# Tuning a minibinder against an SDR family oxidoreductase

The starting design was a 65-residue minibinder aimed at an SDR family NAD(P)-dependent oxidoreductase from Nonomuraea cypriaca. Every structure and binding effect here came from a prediction model, and none was measured.

Target: MPYVEGGLETAGVGQALHERADLFVSPVLSAGDDLLGLGIHGREADQPPEDRLRREHGRLDVLVNNAGTVVDRLAADTTAVEMRHTFEVNVFGVVTVIHAMLPLLRASLAPRIVNVSSTTASLGLTSGGADFGGDAERRIAYSSSKTALNMLTVQYAHAFAKDPGLSHIKINSATPGYTATDLTGHRGTRTVEEGARVIVDLATLDSAGPTGGFFNDQGRVPW

Starting binder: MILGLNGDYAQRVEVDEERGEIRAYIYDYETKREYEIRVKSSSFEKRDVVAKALEVFNEFVRRRS

Computed backbone of the complex, before any changes:
């Protein structure tokens, strides 16, 4: 079958594909091998999901900001162009989404925001000479953007605590650690599943859980 | 309701307990296309739904990179 039926480039058949969304994705073991090839069809959408959620649903319980755009550049080669692009995604995008979703987060009984950051965003560990391995020296824009994201976590947590309508919102930064993923060239020391655990934990905190913190799956990480 | 984003894609997740399904909708900001992925699940505890949503999202992103 040519790309017309099995290719993702044919997603222009949008509305009809949504109505055919009864396609079953096999159990995780078999679905992981051919997720895109199982007849999953993209469709044109009029609006990003944050706009649709705002119009169609009364509450949002979990927001995971998992922006991770990385551009590998030596320090001498890093330009403001790469820096701007990285911040547009990893920082400005997060602000835009939190702003758009805040009314729905307010309406939740236990709203949780998880900002996926990086261990390389730690000023304490980085200035102390920690060796993150891999291409860390090529990631000035990425690491800087995640440090900025960490400050957003702190500042939003502080602001929410002062607003009675928002003080039930918990917002935390998570680092999955240096995981064995395509982004790390599979040189990370943690599995993808281990890295995801902290995100799940922070997304499902009970009322006694923290806000305004930075965590990996073993506990707090220095800012 | 769960919303996950990575800059290129956004995921929203719905639960259909009667059909035993977690429904993930992944939006591509570049192409403005939305993909629907239905996953059978025996658990709808919040932790399990969030974990499955992340698994589906990460696999979708991996295959398109």
């Amino acid at each position: 079958m040519p790309y017309v039926e099995g290719g993702l480039e044919t997603a222009g058949v949008g509305q009809a594909l949504h109505e055919r969304a009864d396609l079953f994705v096999s159990p995780v073991l078999s679905a992981g091998d051919d997720l895109l090839g199982l007849g999953i069809h993209g469709r044109e959408a009029d609006q990003p999901p944050e706009d649709r959620l705002r119009r169609e649903h009364g509450r949002l319980d979990v927001l995971v900001n998992n922006a991770g755009t990385v551009v590998d550049r030596l320090a001498a080669d890093t330009t403001a162009v790469e820096m701007r692009h990285t911040f547009e995604v990893n920082v400005f995008g997060v602000v835009t989404v939190i702003h758009a979703m805040l009314p729905l987060l307010r309406a939740s009984l236990a709203p949780r925001i998880v900002n996926v950051s990086s261990t390389t965003a730690s000023l304490g560990l980085t200035s102390g000479g920690a060796d993150f391995g891999g291409d860390a020296e090529r990631r000035i824009a990425y690491s800087s953007s995640k440090t900025a994201l960490n400050m957003l976590t702190v500042q939003y947590a502080h602001a929410f605590a002062k607003d009675p309508g928002l003080s039930h919102i918990k917002i935390n930064s998570a680092t999955p650690g240096y995981t064995a993923t395509d982004l790390t060239g599979h040189r990370g020391t943690r599995t993808v599943e281990e890295g995801a655990r902290v995100i799940v934990d922070l997304a499902t905190l009970d009322s006694a859980g923290p806000t305004g913190g930075f965590f990996n799956d073993q506990g707090r990480v220095p800012w | 309701m769960i919303l996950g984003l990575n800059g290129d894609y956004a995921q929203r997740v719905e639960v259909d307990e009667e059909r035993g399904e977690i429904r993930a909708y992944i939006y591509d900001y570049e192409t403005k296309r939305e993909y629907e992925i239905r996953v059978k699940s025996s658990s709808f505890e919040k932790r399990d739904v969030v974990a499955k949503a992340l698994e589906v999202f990460n696999e979708f992103v991996r295959r398109r990179s």

The binder's first strand paired with the target strand containing Val62 and Val64, while its helix lay against the target helix bearing Ile199, Val200 and Thr204. Each round was built on and compared with the best design so far, called the reference.

## Round 1: Ile2→Met and Phe60→Leu

Binder Ile2 rested on target Val62, and Phe60 grazed target Leu35 and Leu36. On a quick computed pass, Ile2→Met with Phe60→Leu seemed binding-neutral. In a shifted pose, Met2 still met Val62, so another hydrophobic side chain apparently served. Leu60 only brushed target Leu8.

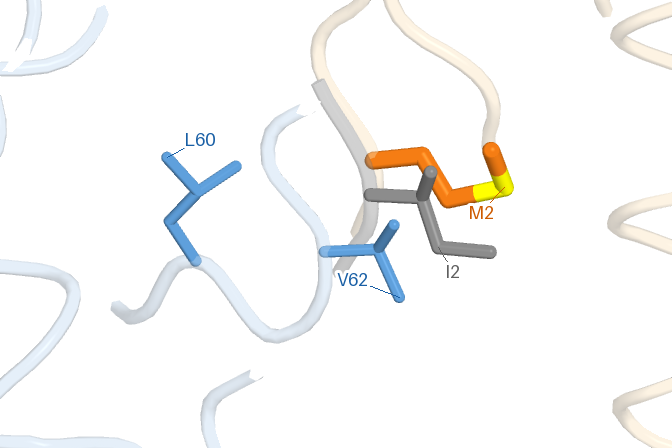
Ile2→Met near target Leu60 and Val62, with the old side chain gray, the new one orange and target residues blue. Here and below, any dashes link polar atoms that lie close in one sampled model; the description keeps to bonds found in a majority of the models.

## Round 2: Gln11→Met

Binder Gln11, on the second strand, had no consistent target contact. Gln11→Met made predicted binding weaker. The binder docked differently, with Met11 hydrogen-bonding backbone to backbone with target Phe24, which alone does not explain the loss.

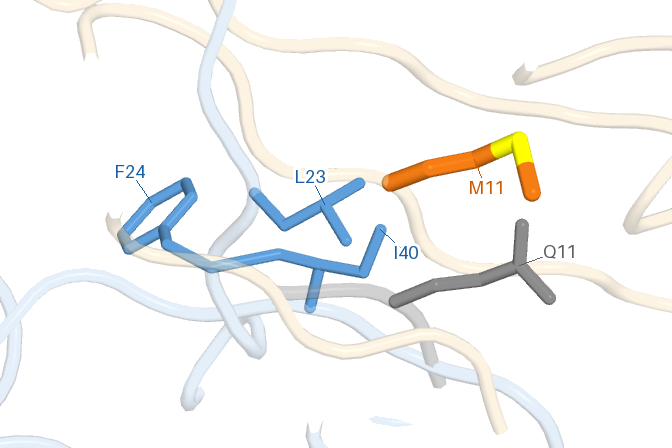
Gln11→Met near target Leu23, Phe24 and Ile40.

## Round 3: Met1→Tyr

Binder Met1 leaned on target Leu60 and made backbone hydrogen bonds with target Asp61 and Val62. Carrying Met1→Tyr, the binder was predicted to bind less well than the reference. Tyr1 kept those bonds but traded Leu60 for packing and a hydrogen bond with target His57, and binder Glu34 lost its salt bridge to target Arg52. Flexible, nonpolar methionine probably fitted better.

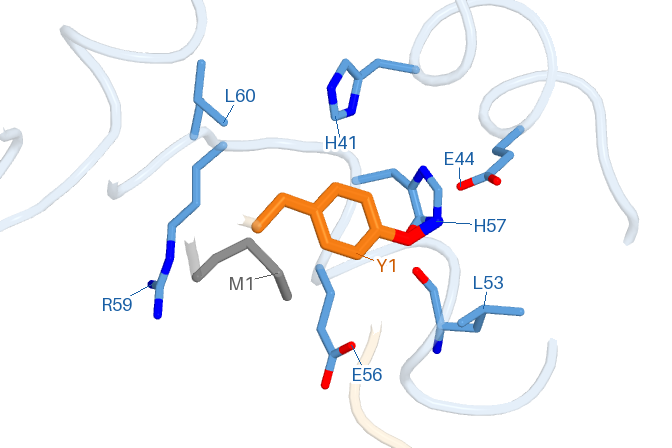
Met1→Tyr near target His57, Arg59 and Leu60.

## Round 4: Leu3→Pro

Binder Leu3 touched target Leu60 and Met101 and paired its backbone with target Val62 and Val64. The computed result for Leu3→Pro was essentially unaltered binding. Proline lacks the amide hydrogen needed for strand pairing, and Pro3 held no lasting contact. The binder sat elsewhere, so the tie says little about the original site's tolerance for proline.

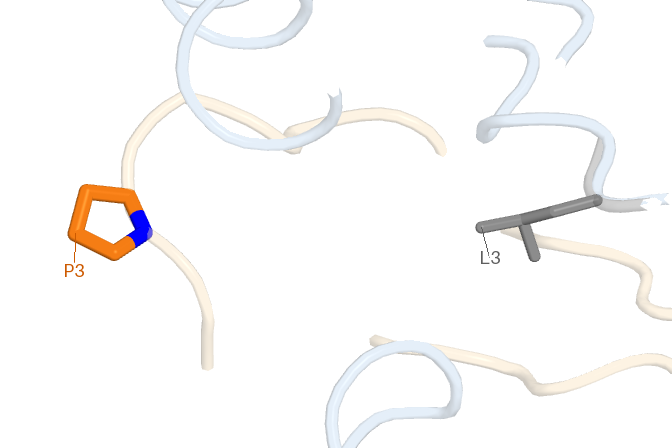
Leu3→Pro, with the old binder laid onto the new pose.

## Round 5: Ile2→Lys

Binder Ile2 sat against target Val62. The modelled interaction of the Ile2→Lys variant lost strength against the reference. Lys2 found no regular partner in a different pose, and its charge likely suited the valine poorly.

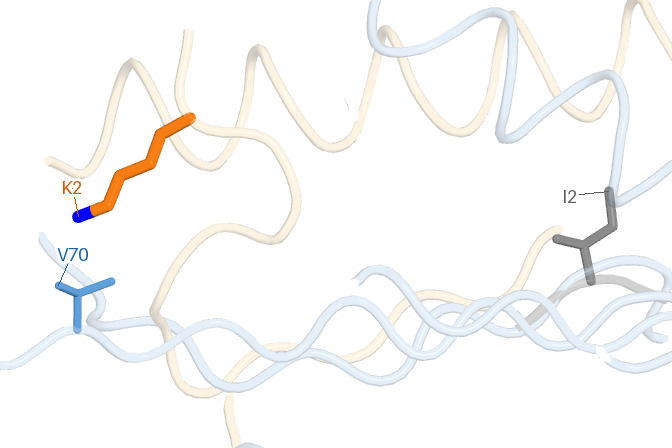
Ile2→Lys near target Val70, with the old binder laid onto the new pose.

## Round 6: Tyr35→Arg and Arg47→Ala

Binder Tyr35 had no stable target contact. Arg47, on the helix, lay across target Val200 and Thr204, hydrogen-bonded to Thr204 and formed a salt bridge with target Asp201. In the model, Tyr35→Arg with Arg47→Ala seemed to hurt binding badly. Arg35 engaged nothing, and Ala47 merely skimmed Val200 and Thr204. Losing Arg47's reach and charge is the likely cause, though neither change was tested alone.

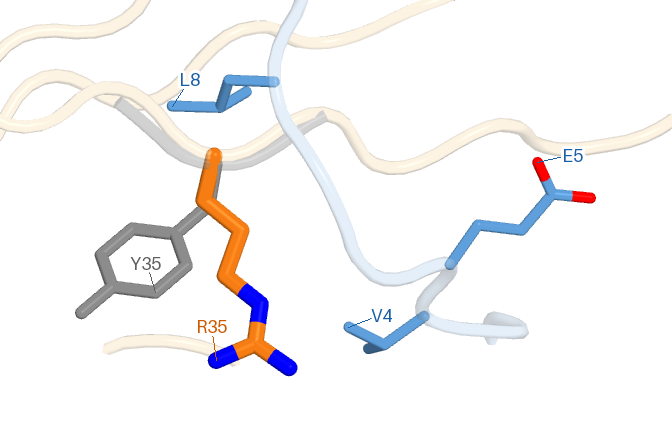
Tyr35→Arg near target Val4, Glu5 and Leu8, with the old binder laid onto the new pose.

## Round 7: Tyr29→Phe

Binder Tyr29, in a loop, grazed target Pro49. Tyr29→Phe made no real difference to predicted binding. The pose changed and Phe29 had no persistent contact, suggesting that the hydroxyl had contributed little.

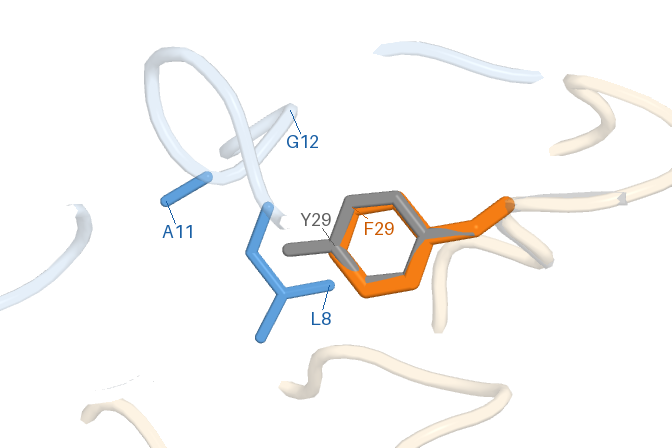
Tyr29→Phe near target Leu8, Ala11 and Gly12, with the old binder laid onto the new pose.

## Round 8: Glu36→Ala

Binder Glu36, on the fourth strand, had no regular target partner. With Glu36→Ala, expected binding was about unchanged. Ala36 had no partner either, so there was probably little to lose.

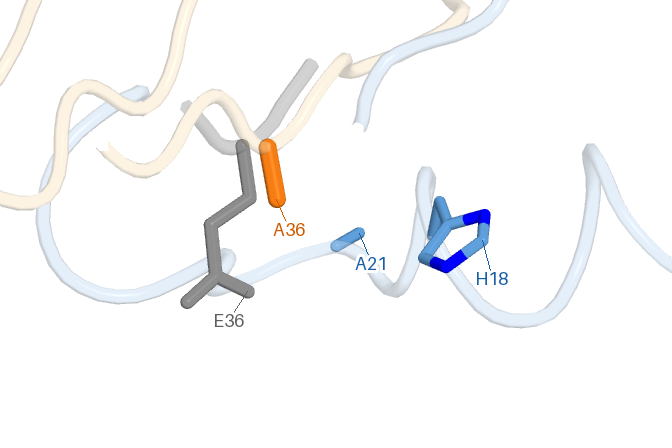
Glu36→Ala near target His18 and Ala21.

## Round 9: Val50→Asn

Binder Val50 nestled against target Val200, helix to helix. Much weaker binding was computed for Val50→Asn, and the binder could not be placed reliably. A polar amide would presumably be costly to bury against valine.

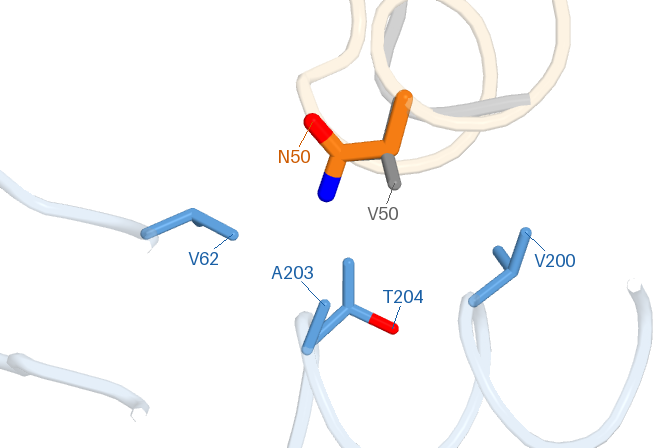
Val50→Asn laid onto the earlier pose, near target Val62, Val200, Ala203 and Thr204.

## Round 10: Glu36→Leu and Val50→Ala

Binder Glu36 was unengaged, while Val50 covered target Val200. The variant with Glu36→Leu and Val50→Ala lost much of the reference's predicted strength, and its placement was again uncertain. Alanine may be too small to fill valine's space. That fits rounds 8 and 9, although Leu36 could have contributed.

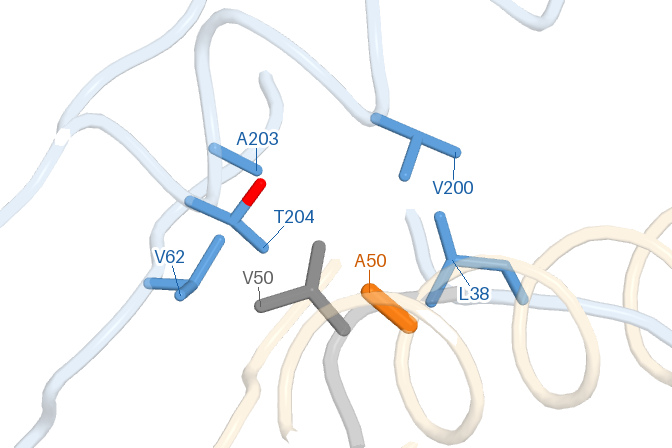
Val50→Ala near target Val62, Val200, Ala203 and Thr204.

## Round 11: Gly4→Phe and Arg33→Glu

Binder Gly4 hardly reached target Val64, and Arg33 had no consistent contact. A computed look at Gly4→Phe with Arg33→Glu suggested they helped binding, and this became the reference. Phe4 settled onto Val64, and Glu33 met target Arg43. Binder Val50, Ala51 and Leu54 gained contacts with target Thr204, Val200 and Ala196 respectively, while Arg47 left Thr204. Added hydrophobic cover and better charge matching were both plausible causes.

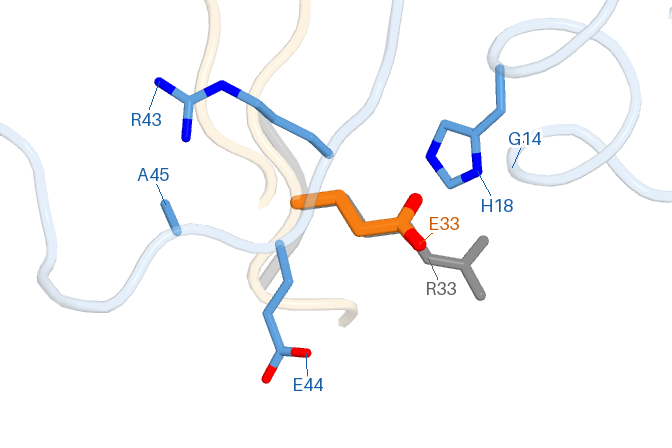
Arg33→Glu near target Arg43, Glu44 and Ala45, with the old binder laid onto the new pose.

## Round 12: Glu55→Arg and Arg63→Glu

In this reference, binder Glu55 brushed target Leu29 and Arg63 had no firm contact. Glu55→Arg with Arg63→Glu left predicted binding about the same. Binder Asn58 picked up target Val192, but neither new residue engaged, which may be why reversing both charges mattered little.

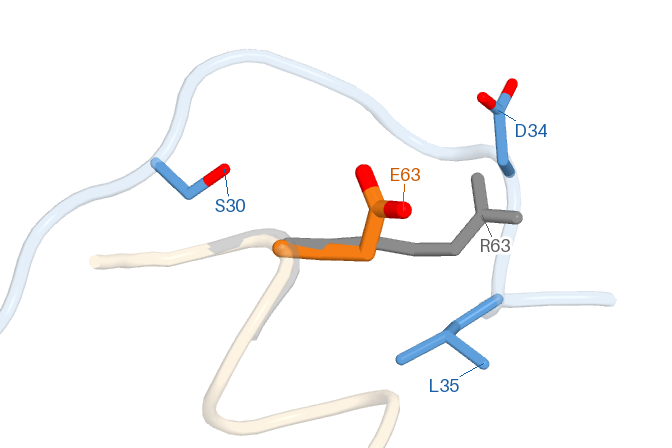
Arg63→Glu near target Ser30, Asp34 and Leu35.

## Round 13: Met1→Lys

Binder Met1 now lay against target Leu53 and His57, still backbone-bonded to target Asp61 and Val62. Carrying Met1→Lys, the binder was impaired in modelled binding. Lys1 kept the strand pairing but turned to target Asp22. Binder Arg47 regained target Thr204, while Glu34 lost a salt bridge with target Arg43. As with tyrosine, giving up methionine's nonpolar packing likely hurt.

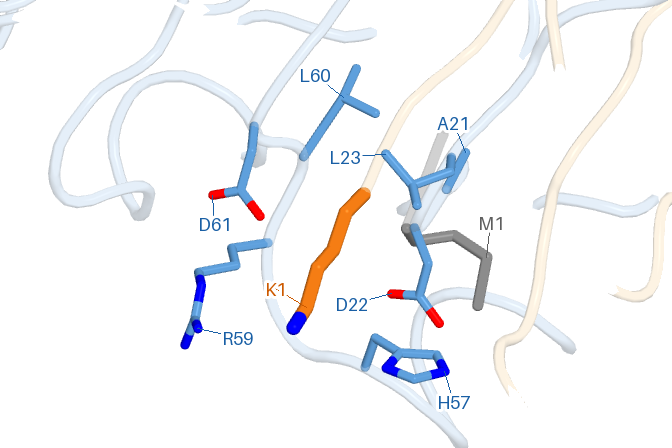
Met1→Lys near target Asp22, His57, Leu60 and Asp61.

## Round 14: Leu54→Lys

Binder Leu54 bridged target Ala196 and Ile199. The calculation for Leu54→Lys gave weaker binding. Lys54 retained only Ala196, probably because a charged side chain covered this greasy patch poorly. Elsewhere, binder Asn6 gained target Asn66, and binder Arg12 lost target Arg52.

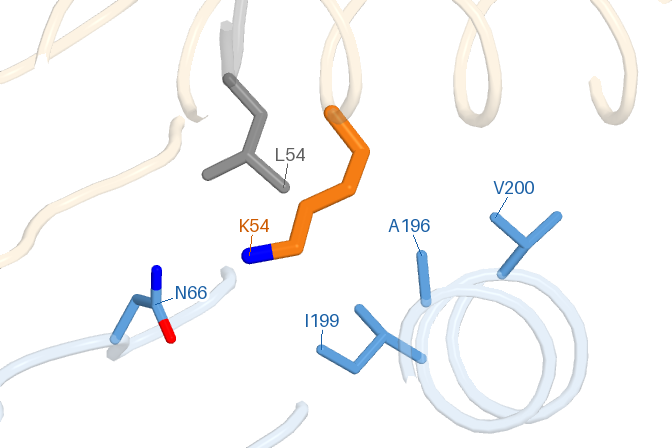
Leu54→Lys near target Asn66, Ala196, Ile199 and Val200.

## Round 15: Leu5→Val

Binder Leu5 paired its backbone with target Val64 and Asn66 and touched target Val97. The Leu5→Val variant gained predicted strength and became the reference. Val5 kept the same partners, so valine's preference for strands may have helped. Binder Arg47 returned to target Thr204, while Glu34 lost its salt bridge to target Arg43.

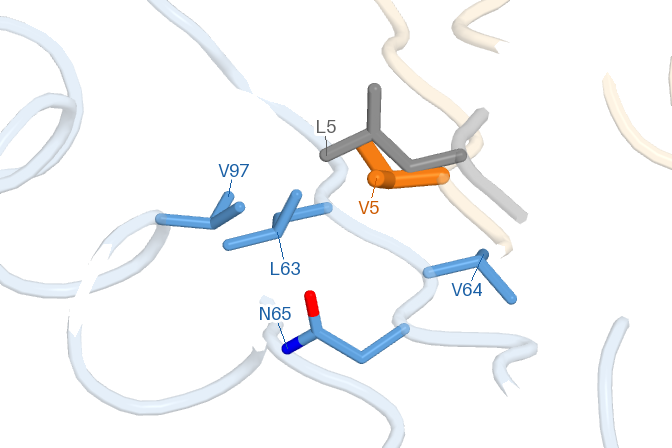
Leu5→Val near target Leu63, Val64, Asn65 and Val97.

## Round 16: Ala53→Gly

Binder Ala53, in the helix, made no steady contact with the target. Ala53→Gly seemed to help computed binding and was kept. The pose shifted, but Gly53 was equally unengaged, so the contacts do not explain the gain.

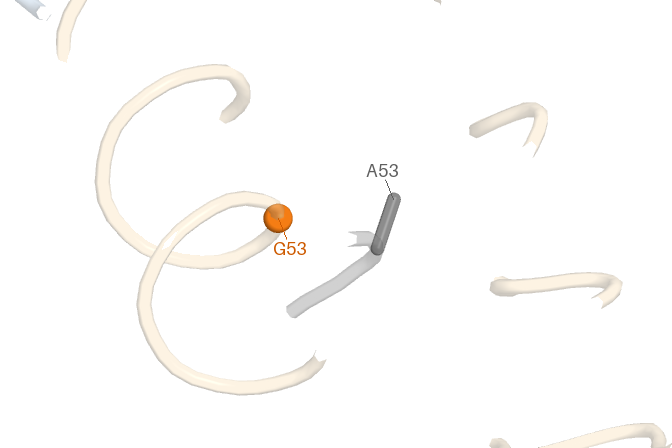
Ala53→Gly, with no target residue close enough to draw.

## Round 17: Ile2→Leu and Phe60→Tyr

Binder Ile2 rested on target Val62, and Phe60 now skimmed target Val13. Ile2→Leu with Phe60→Tyr made predicted binding no different overall. Leu2 kept Val62, and Tyr60 met target Val13 and Leu17. Binder Tyr29, Ile37 and Arg38 also gained contacts, so touching more of the target did not guarantee improvement.

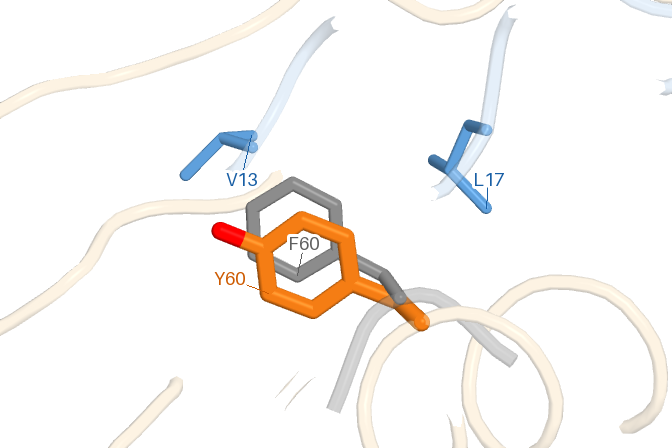
Phe60→Tyr near target Val13 and Leu17.

## Round 18: Phe4→Gly

Binder Phe4 covered target Val64. With Phe4→Gly, predicted binding fell far below the reference. Gly4 scarcely reached Val64, and probably made the strand floppier too. This reversal isolated Phe4 as important and suggested it drove at least part of round 11's gain.

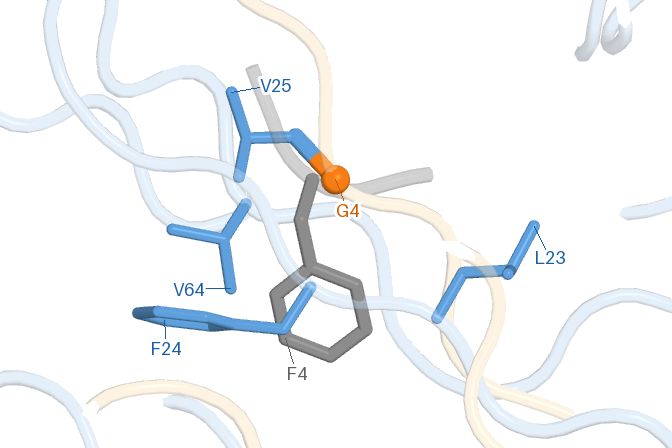
Phe4→Gly near target Leu23, Phe24, Val25 and Val64.

## The best design and what this target wants

The round 16 design finished best, carrying Gly4→Phe, Leu5→Val, Arg33→Glu and Ala53→Gly. It was predicted to bind far better than the start, with a confidently modelled interface.

Final binder: MILFVNGDYAQRVEVDEERGEIRAYIYDYETKEEYEIRVKSSSFEKRDVVAKGLEVFNEFVRRRS

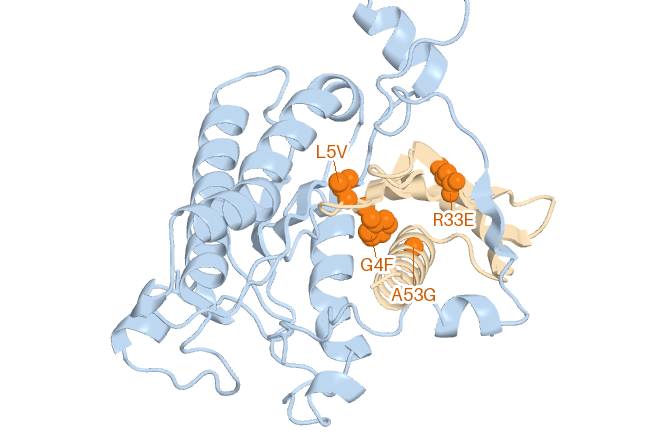
The final complex, with the target pale blue, the binder pale orange and side chains differing from the start as orange spheres.

The predictions favored a hydrophobic first strand paired with target Asp61 to Asn66. On the binder, that meant methionine at 1 near target Leu60, a nonpolar residue at 2 on target Val62, phenylalanine at 4 on target Val64, and valine at 5 by target Val97. Binder Leu3 met target Leu60, Leu63 and Met101, though proline tied it in another pose.

On the binder's helix, they favored Val50 and Leu54 against target Ala196, Ile199 and Val200, and probably Arg47 for its salt bridge to target Asp201. The helix end also met target Thr10 to His18 in the final model, but changes there brought no predicted gain. Gly53 was favored for unclear reasons, and Glu33 was never tested alone.

The predictions argued against lysine at binder positions 1, 2 or 54, tyrosine at 1, glycine at 4, methionine at 11, and a polar or probably a smaller side chain at 50.